# Designing a minibinder against a Verrucomicrobiota four helix bundle protein

The target is a four helix bundle protein from Verrucomicrobiota.

Target sequence: MEKPPLQTFVTWQKAVRLAAHLYRLSWAEEHRPQGEDLRREAMHLACAIAVAQVATPPDPSDWEMPLGGCAELYTRLHVAELSGALTEREARGLLGQCEELERHLQGVRRTPTRTAGPGADTTNGAWPAPRPRLRG

Starting binder sequence: MSDAEERFVELLAKIFEKLQRYKKGGGTLDEAIDEVRDLMREAGYTEEEIDDMISHFREFFERFWRRL

Computed backbone of the complex, before any changes:
Amino acid sequence: MEKPPLQTFVTWQKAVRLAAHLYRLSWAEEHRPQGEDLRREAMHLACAIAVAQVATPPDPSDWEMPLGGCAELYTRLHVAELSGALTEREARGLLGQCEELERHLQGVRRTPTRTAGPGADTTNGAWPAPRPRLRG
Amino acid sequence: MSDAEERFVELLAKIFEKLQRYKKGGGTLDEAIDEVRDLMREAGYTEEEIDDMISHFREFFERFWRRL
């Protein structure tokens, strides 16, 4: 009936834990700006997930922003490893968290919002919206 | 899972819950942000850290508020 609280939404929890992980890392002085950028990107990702989850009405396209953010963060973590800002061990842990998060985000997008609770009907093979969303 | 990570998850959950409750109750975003500052003080953040966080995330809080 009502959407679950954000604190019980596993995808959101994973994004917040990834951000927390980045906030706990120590950054050498020469890498501090990069570390701050990574922290900010991870927080924006968690926020984008929160927005997509609470949006009314639900829209599967809202999940494109978190998916894009996850891919960007994944790429930036690789760059941070190659540039020496992250050790191999640190990068492996963070990249693994990103990969798991991306899998959850893909799963949420593949399950279009349905009004299947109290008796709603959904046309087979169609998005819940009858036509593509217009942007202007 | 460390205790610090759990507390951080809990803090963020409280922050978003406050925004949702204030919107439902007819409050303003600025009133909700005042509560966010209090939550961060209770969690041990300095005033400088709180101001920095609010400054960096003001646009997100506005966007979140609009989508509620």

None of these binders has been made or tested; all structures and binding effects are predictions.

## Design 1

Alanine 13, in the binder's first helix, changes to leucine. The alanine rests against target Gln7 and Trp12. The mutation is predicted to impair binding, so the starting sequence remains the baseline. The variant cannot be placed reliably on the target, possibly because this spot has little room for a larger side chain.

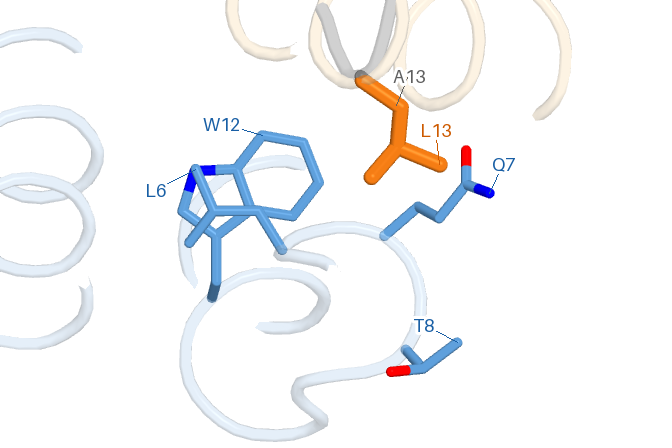
Alanine 13 (gray) to leucine (orange), overlaid on the earlier pose, with target Leu6, Gln7, Thr8 and Trp12 in blue. Here and below, any dashes link polar atoms that lie close in one sampled model; only those that persist from model to model count as bonds in the text.

## Design 2

In the binder's third helix, phenylalanine 64 changes to tyrosine. The phenylalanine touches target Leu6, Ala50, Val51 and Val54. Predicted binding is much stronger, and this design becomes the baseline.

The binder repositions, with Tyr64 against target Met65. Binder Asp52 gains a hydrogen bond to target Tyr23, while binder Gln20 and His56 reach target Val54 and Met43, respectively. Binder Arg63 leaves target Met65, and binder Leu68 leaves target Val54. The hydroxyl may make the ring less suited to its old nonpolar patch, favoring a placement that engages more of the third helix.

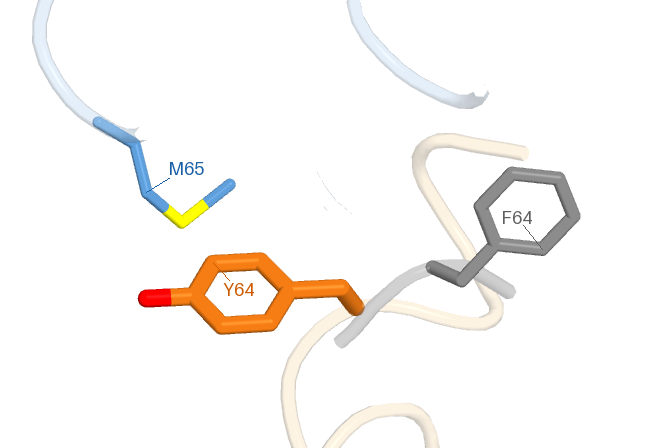
Phenylalanine 64 to tyrosine beside target Met65, with the old binder overlaid on the new pose.

## Design 3

Two binder mutations come together: phenylalanine 61 to aspartate and tyrosine 64 to leucine. Phe61 lies against target Cys47 and Val51, and Tyr64 against target Met65. The result is expected to be a weaker binder than the baseline.

Asp61 finds no lasting partner, although Leu64 touches target His44, Cys47, Ala48, Val51 and Met65. A carboxylate is probably a poor substitute for a ring covering nonpolar surface, but the two effects cannot be separated.

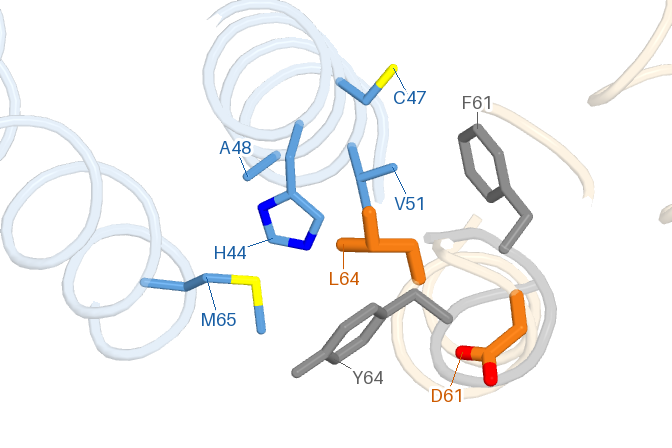
Tyrosine 64 to leucine and phenylalanine 61 to aspartate, with target His44, Cys47, Ala48, Val51 and Met65.

## Design 4

This design changes binder phenylalanine 16 to tryptophan and histidine 56 to methionine. Phe16 sits among target Leu6, Trp12, Cys47 and Ala50. His56 touches target Arg40 and Met43 and shares a backbone hydrogen bond with target His44. The pair is predicted to be very damaging.

Trp16 trades target Trp12 for Val51, and Met56 keeps only target Arg40. Binder Asp52 loses its bond to target Tyr23, and binder Glu59 its salt bridge to target Arg40. The larger ring, the missing histidine or both may disturb the fit.

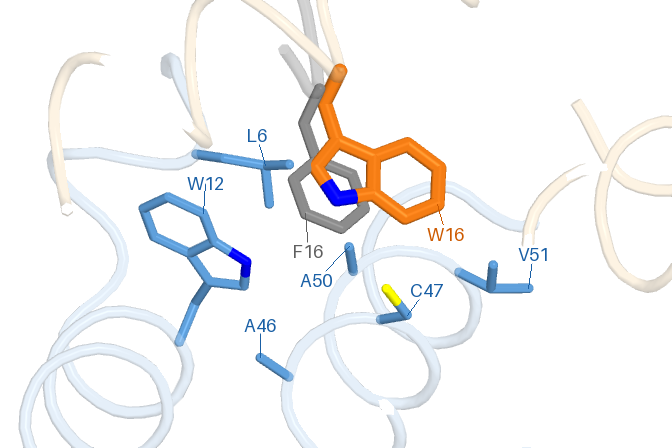
Phenylalanine 16 to tryptophan, with target Leu6, Trp12, Cys47, Ala50 and Val51.

## Design 5

Binder phenylalanine 60, which contacts target His44, Cys47, Ala48 and Met65 from the third helix, changes to tyrosine. The predicted effect is strongly negative. Tyr60 retains only target His44 and Cys47. Burying a hydroxyl without a hydrogen-bond partner is costly, which may explain why this largely nonpolar site favors phenylalanine.

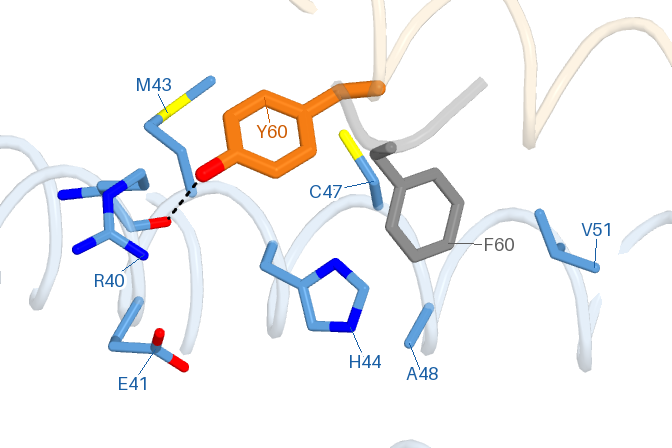
Phenylalanine 60 to tyrosine, with target Met43, His44, Cys47, Ala48 and Val51.

## Design 6

Binder tyrosine 64, lying against target Met65, changes to methionine. Predicted binding is much weaker than for the baseline.

Met64 settles on target Ala50 and Val51, as the original phenylalanine does, and the binder moves. Its Asp52, His56 and Glu59 lose their respective links to target Tyr23, Met43 and Arg40. The flexible, nonpolar side chain seems unable to support the placement that tyrosine favors.

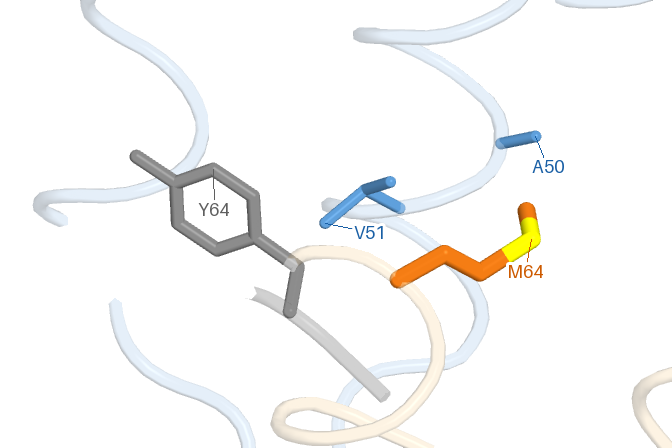
Tyrosine 64 to methionine near target Ala50 and Val51, with the old binder overlaid on the new pose.

## Design 7

The binder mutation phenylalanine 16 to tryptophan now appears alone, replacing the first-helix ring that meets target Leu6, Trp12, Cys47 and Ala50. It is predicted to impair binding severely.

Trp16 loses target Trp12 while keeping the other neighbors. Farther away, binder Asp52 separates from target Tyr23, and binder His56 from target Met43 and His44. The bulkier indole probably fits poorly enough to unsettle the third helix, and it could account for much of the loss in design 4.

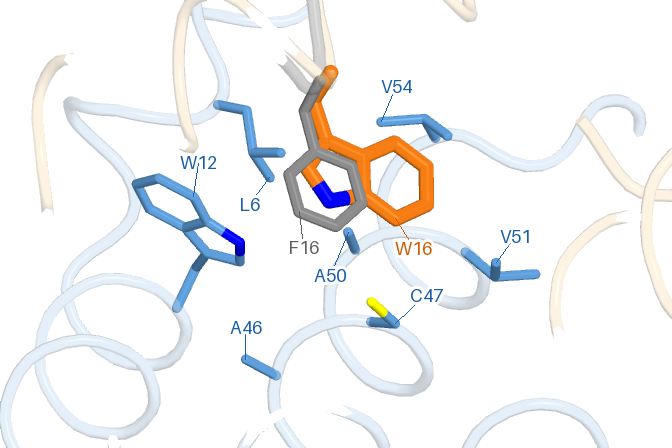
Phenylalanine 16 to tryptophan, with target Leu6, Trp12, Ala46, Cys47 and Ala50.

## Design 8

Binder leucine 12 changes to tyrosine, and histidine 56 to asparagine. Leu12 touches target Trp12, Val16 and Met43, while His56 engages target Arg40, Met43 and His44. Together the mutations are predicted to be damaging.

Both new residues keep their predecessors' partners. Target Arg24 loses its salt bridge with binder Glu5 and touches binder Ala4, and binder Phe60 reaches target Val51. The lost bridge may matter, but the contacts at the mutated sites do not explain the result.

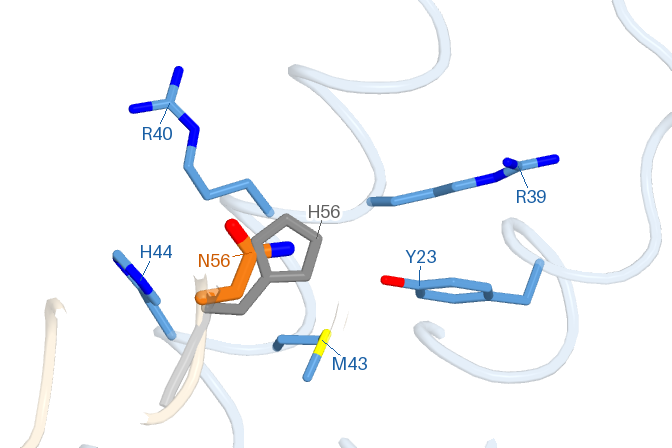
Histidine 56 to asparagine, with target Tyr23, Arg39, Arg40, Met43 and His44.

## Design 9

The binder mutations here are serine 2 to asparagine and phenylalanine 16 to lysine. Ser2 is in a loop with no consistent hold on the target; Phe16 occupies the patch formed by target Leu6, Trp12, Cys47 and Ala50. This design is expected to be a far weaker binder.

No reliable bound arrangement emerges, so there are no new contacts to read. A charge in the hydrophobic patch is the likelier cause, though neither mutation is tried alone.

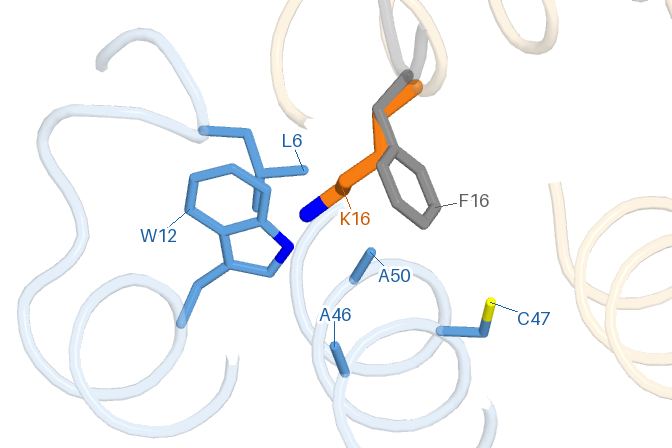
Phenylalanine 16 to lysine, overlaid on the earlier pose, with target Leu6, Trp12, Ala46, Cys47 and Ala50.

## Design 10

Binder leucine 12 changes to methionine, and phenylalanine 61 to lysine. The leucine meets target Trp12, Val16 and Met43, and the phenylalanine covers target Cys47 and Val51. Predicted binding is far weaker.

Met12 keeps the same neighbors, whereas Lys61 makes no persistent contact. Binder Glu59 and Arg63 gain hydrogen bonds to target His44, but binder His56 and Phe60 lose their links to it. As in design 3, replacing the ring at position 61 with a charge is the probable problem.

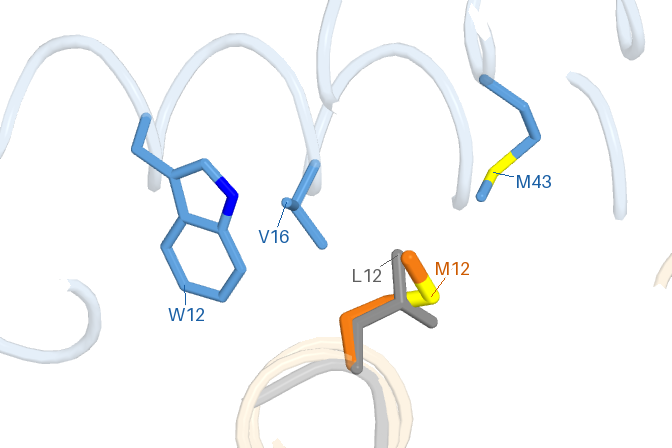
Leucine 12 to methionine, with target Trp12, Val16 and Met43.

## Design 11

Glutamate 59, in the binder's third helix, changes to proline. The glutamate forms a salt bridge with target Arg40 and leans on target His44. The mutation is predicted to be highly damaging.

Pro59 keeps neither interaction. The binder slides, its Tyr64 meeting target Ala50, Val51 and Val54 while its Asp52 leaves target Tyr23. Proline removes the charge and lacks the backbone amide hydrogen that stabilizes a helix, and either could contribute.

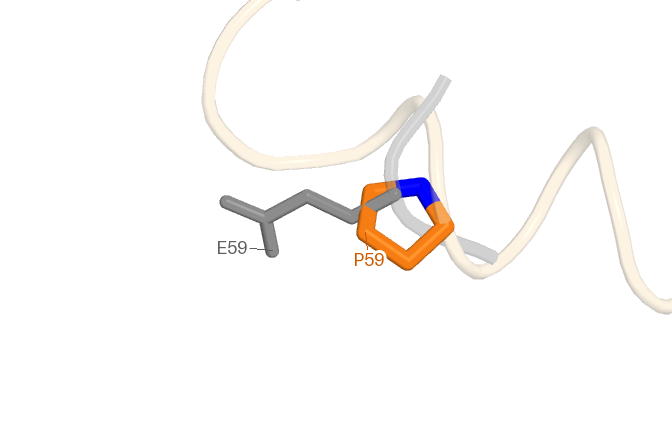
Glutamate 59 to proline, with the old binder overlaid on the new pose and no target residue within drawing range.

## Design 12

Near the binder's C-terminus, arginine 67 changes to valine. The arginine touches target Val51 and forms a salt bridge with target Asp62. The predicted effect is negative and large.

Val67 contacts target Val54 instead, and the binder shifts, losing the Gln20, Asp52 and His56 contacts it gains in design 2. The long, charged arginine plausibly tethers this end of the helix in a way that short, neutral valine cannot.

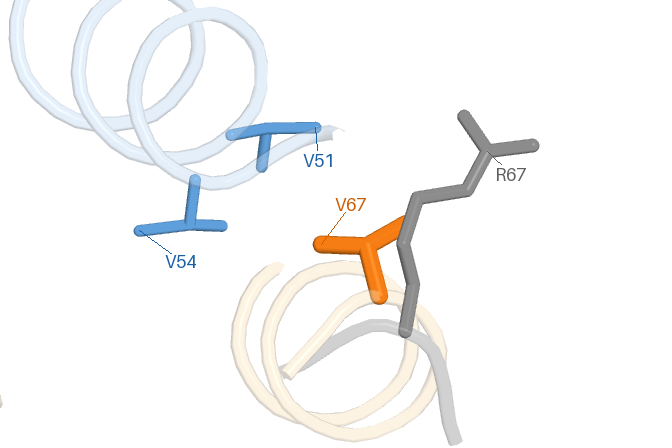
Arginine 67 to valine near target Val51 and Val54, with the old binder overlaid on the new pose.

## Design 13

This design changes binder glutamate 5 to methionine and tyrosine 64 to arginine. Glu5 forms a salt bridge with target Arg24, and Tyr64 rests on target Met65. A much weaker binder is expected.

The binding arrangement is different altogether. Met5 touches target Trp12, while Arg64 contacts target Ala55, pairs with target Asp62 and hydrogen-bonds to the backbone of target Thr56 and Pro57. These polar links apparently do not repay the loss of the baseline arrangement, and either mutation could drive the move.

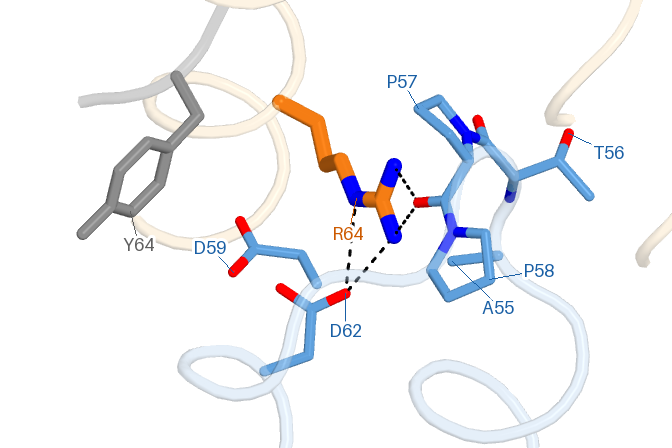
Tyrosine 64 to arginine near target Ala55, Thr56, Pro57 and Asp62, with the old binder overlaid on the new pose.

## Design 14

In the binder's first helix, leucine 12 changes to methionine and alanine 13 to glycine. Leu12 contacts target Trp12, Val16 and Met43, and Ala13 contacts target Gln7 and Trp12. The pair is predicted to improve binding, and both mutations join Tyr64 in the baseline.

Met12 preserves the leucine's contacts, Gly13 makes a backbone hydrogen bond to target Gln7, and binder Phe60 adds target Val51. Removing the methyl group may let Gln7 approach the backbone, consistent with the crowding suspected in design 1. Neither mutation appears alone, so the gain belongs to the pair.

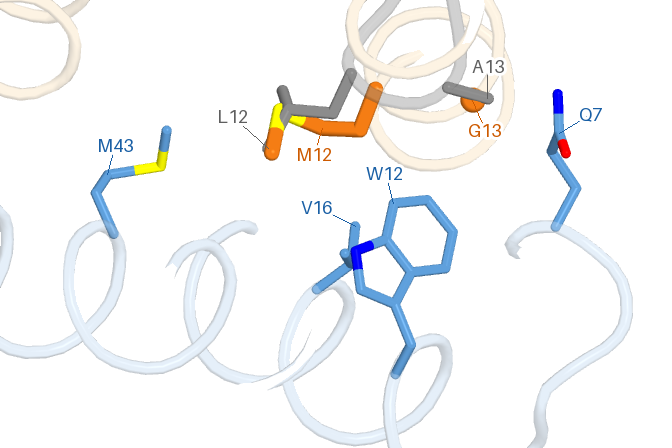
Leucine 12 to methionine and alanine 13 to glycine, with target Gln7, Trp12, Val16 and Met43.

## Design 15

On the new baseline, binder phenylalanine 60 changes to tyrosine. The phenylalanine now touches target His44, Cys47, Ala48, Val51 and Met65. The mutation is predicted to impair binding greatly.

Tyr60 loses target Val51 and Met65. The binder moves, bringing its Tyr64 onto target Ala50 and Val51 and taking its Asp52 and Met53 off target Tyr23. As in design 5, the site appears to accommodate a hydroxyl poorly.

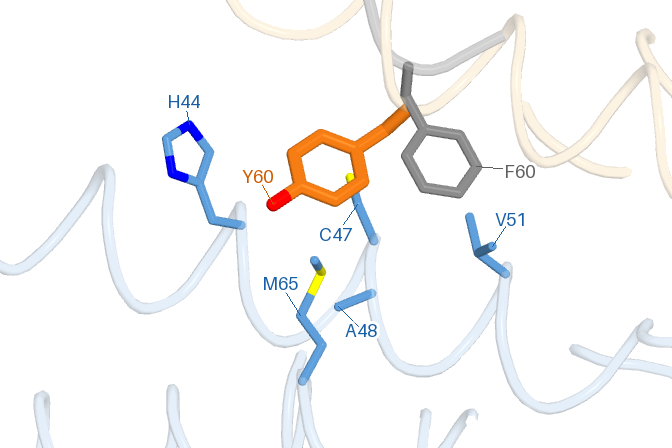
Phenylalanine 60 to tyrosine near target His44, Cys47, Ala48, Val51 and Met65, with the old binder overlaid on the new pose.

## Design 16

Binder phenylalanine 57 changes to methionine, along with phenylalanine 60 to tyrosine. Phe57 covers target Met43 and Cys47, and Phe60 spans target His44, Cys47, Ala48, Val51 and Met65. Predicted binding is much weaker, and the baseline stands.

Met57 loses target Cys47, Tyr60 again loses target Val51 and Met65, and binder Asp52 gives up its bond to target Tyr23. The resemblance to design 15 suggests that the tyrosine suffices for the loss and that methionine does not rescue it.

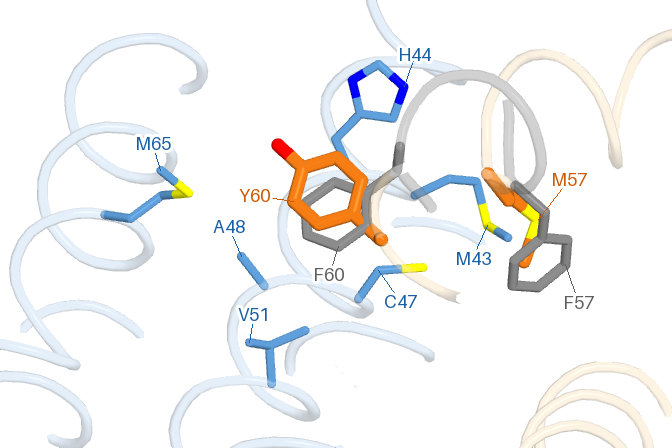
Phenylalanine 60 to tyrosine and phenylalanine 57 to methionine, with target Met43, His44, Cys47, Ala48, Val51 and Met65.

## What this target wants from a binder

Design 14 is the best overall and is expected to be a far stronger binder than the start. It carries leucine 12 to methionine, alanine 13 to glycine and phenylalanine 64 to tyrosine.

Final binder sequence: MSDAEERFVELMGKIFEKLQRYKKGGGTLDEAIDEVRDLMREAGYTEEEIDDMISHFREFFERYWRRL

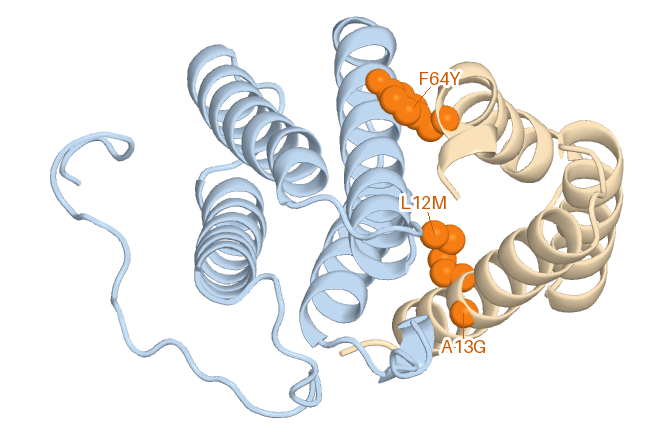
The final complex, with the target pale blue, the binder pale orange and the side chains that differ from the start as orange spheres.

The predictions favor a hydrophobic center in which binder phenylalanines 16, 57, 60 and 61 surround target Cys47. Beside it, they favor methionine at binder position 12 paired with glycine at 13, facing target Trp12 and Gln7. Tyrosine is the preferred residue among those tried at binder position 64, against target Met65, although the same hydroxyl is unfavorable at position 60.

Around this center, the favored model places binder His56 and Glu59 against target His44 and matches charges at the edges: binder Glu5, Glu6, Asp52 and Arg67 pair with target Arg24, Arg17, Arg39 and Asp62, respectively. Of these pairs, only the last is probed by a single mutation.

In the binder, the predictions argue against leucine at 13, tryptophan at 16, proline at 59 and valine at 67. Charges at 16 or 61 also look unfavorable, though that evidence comes from paired mutations. More broadly, they favor side chains that keep the third helix seated, with binder Asp52 on target Tyr23 and binder His56 on target Met43.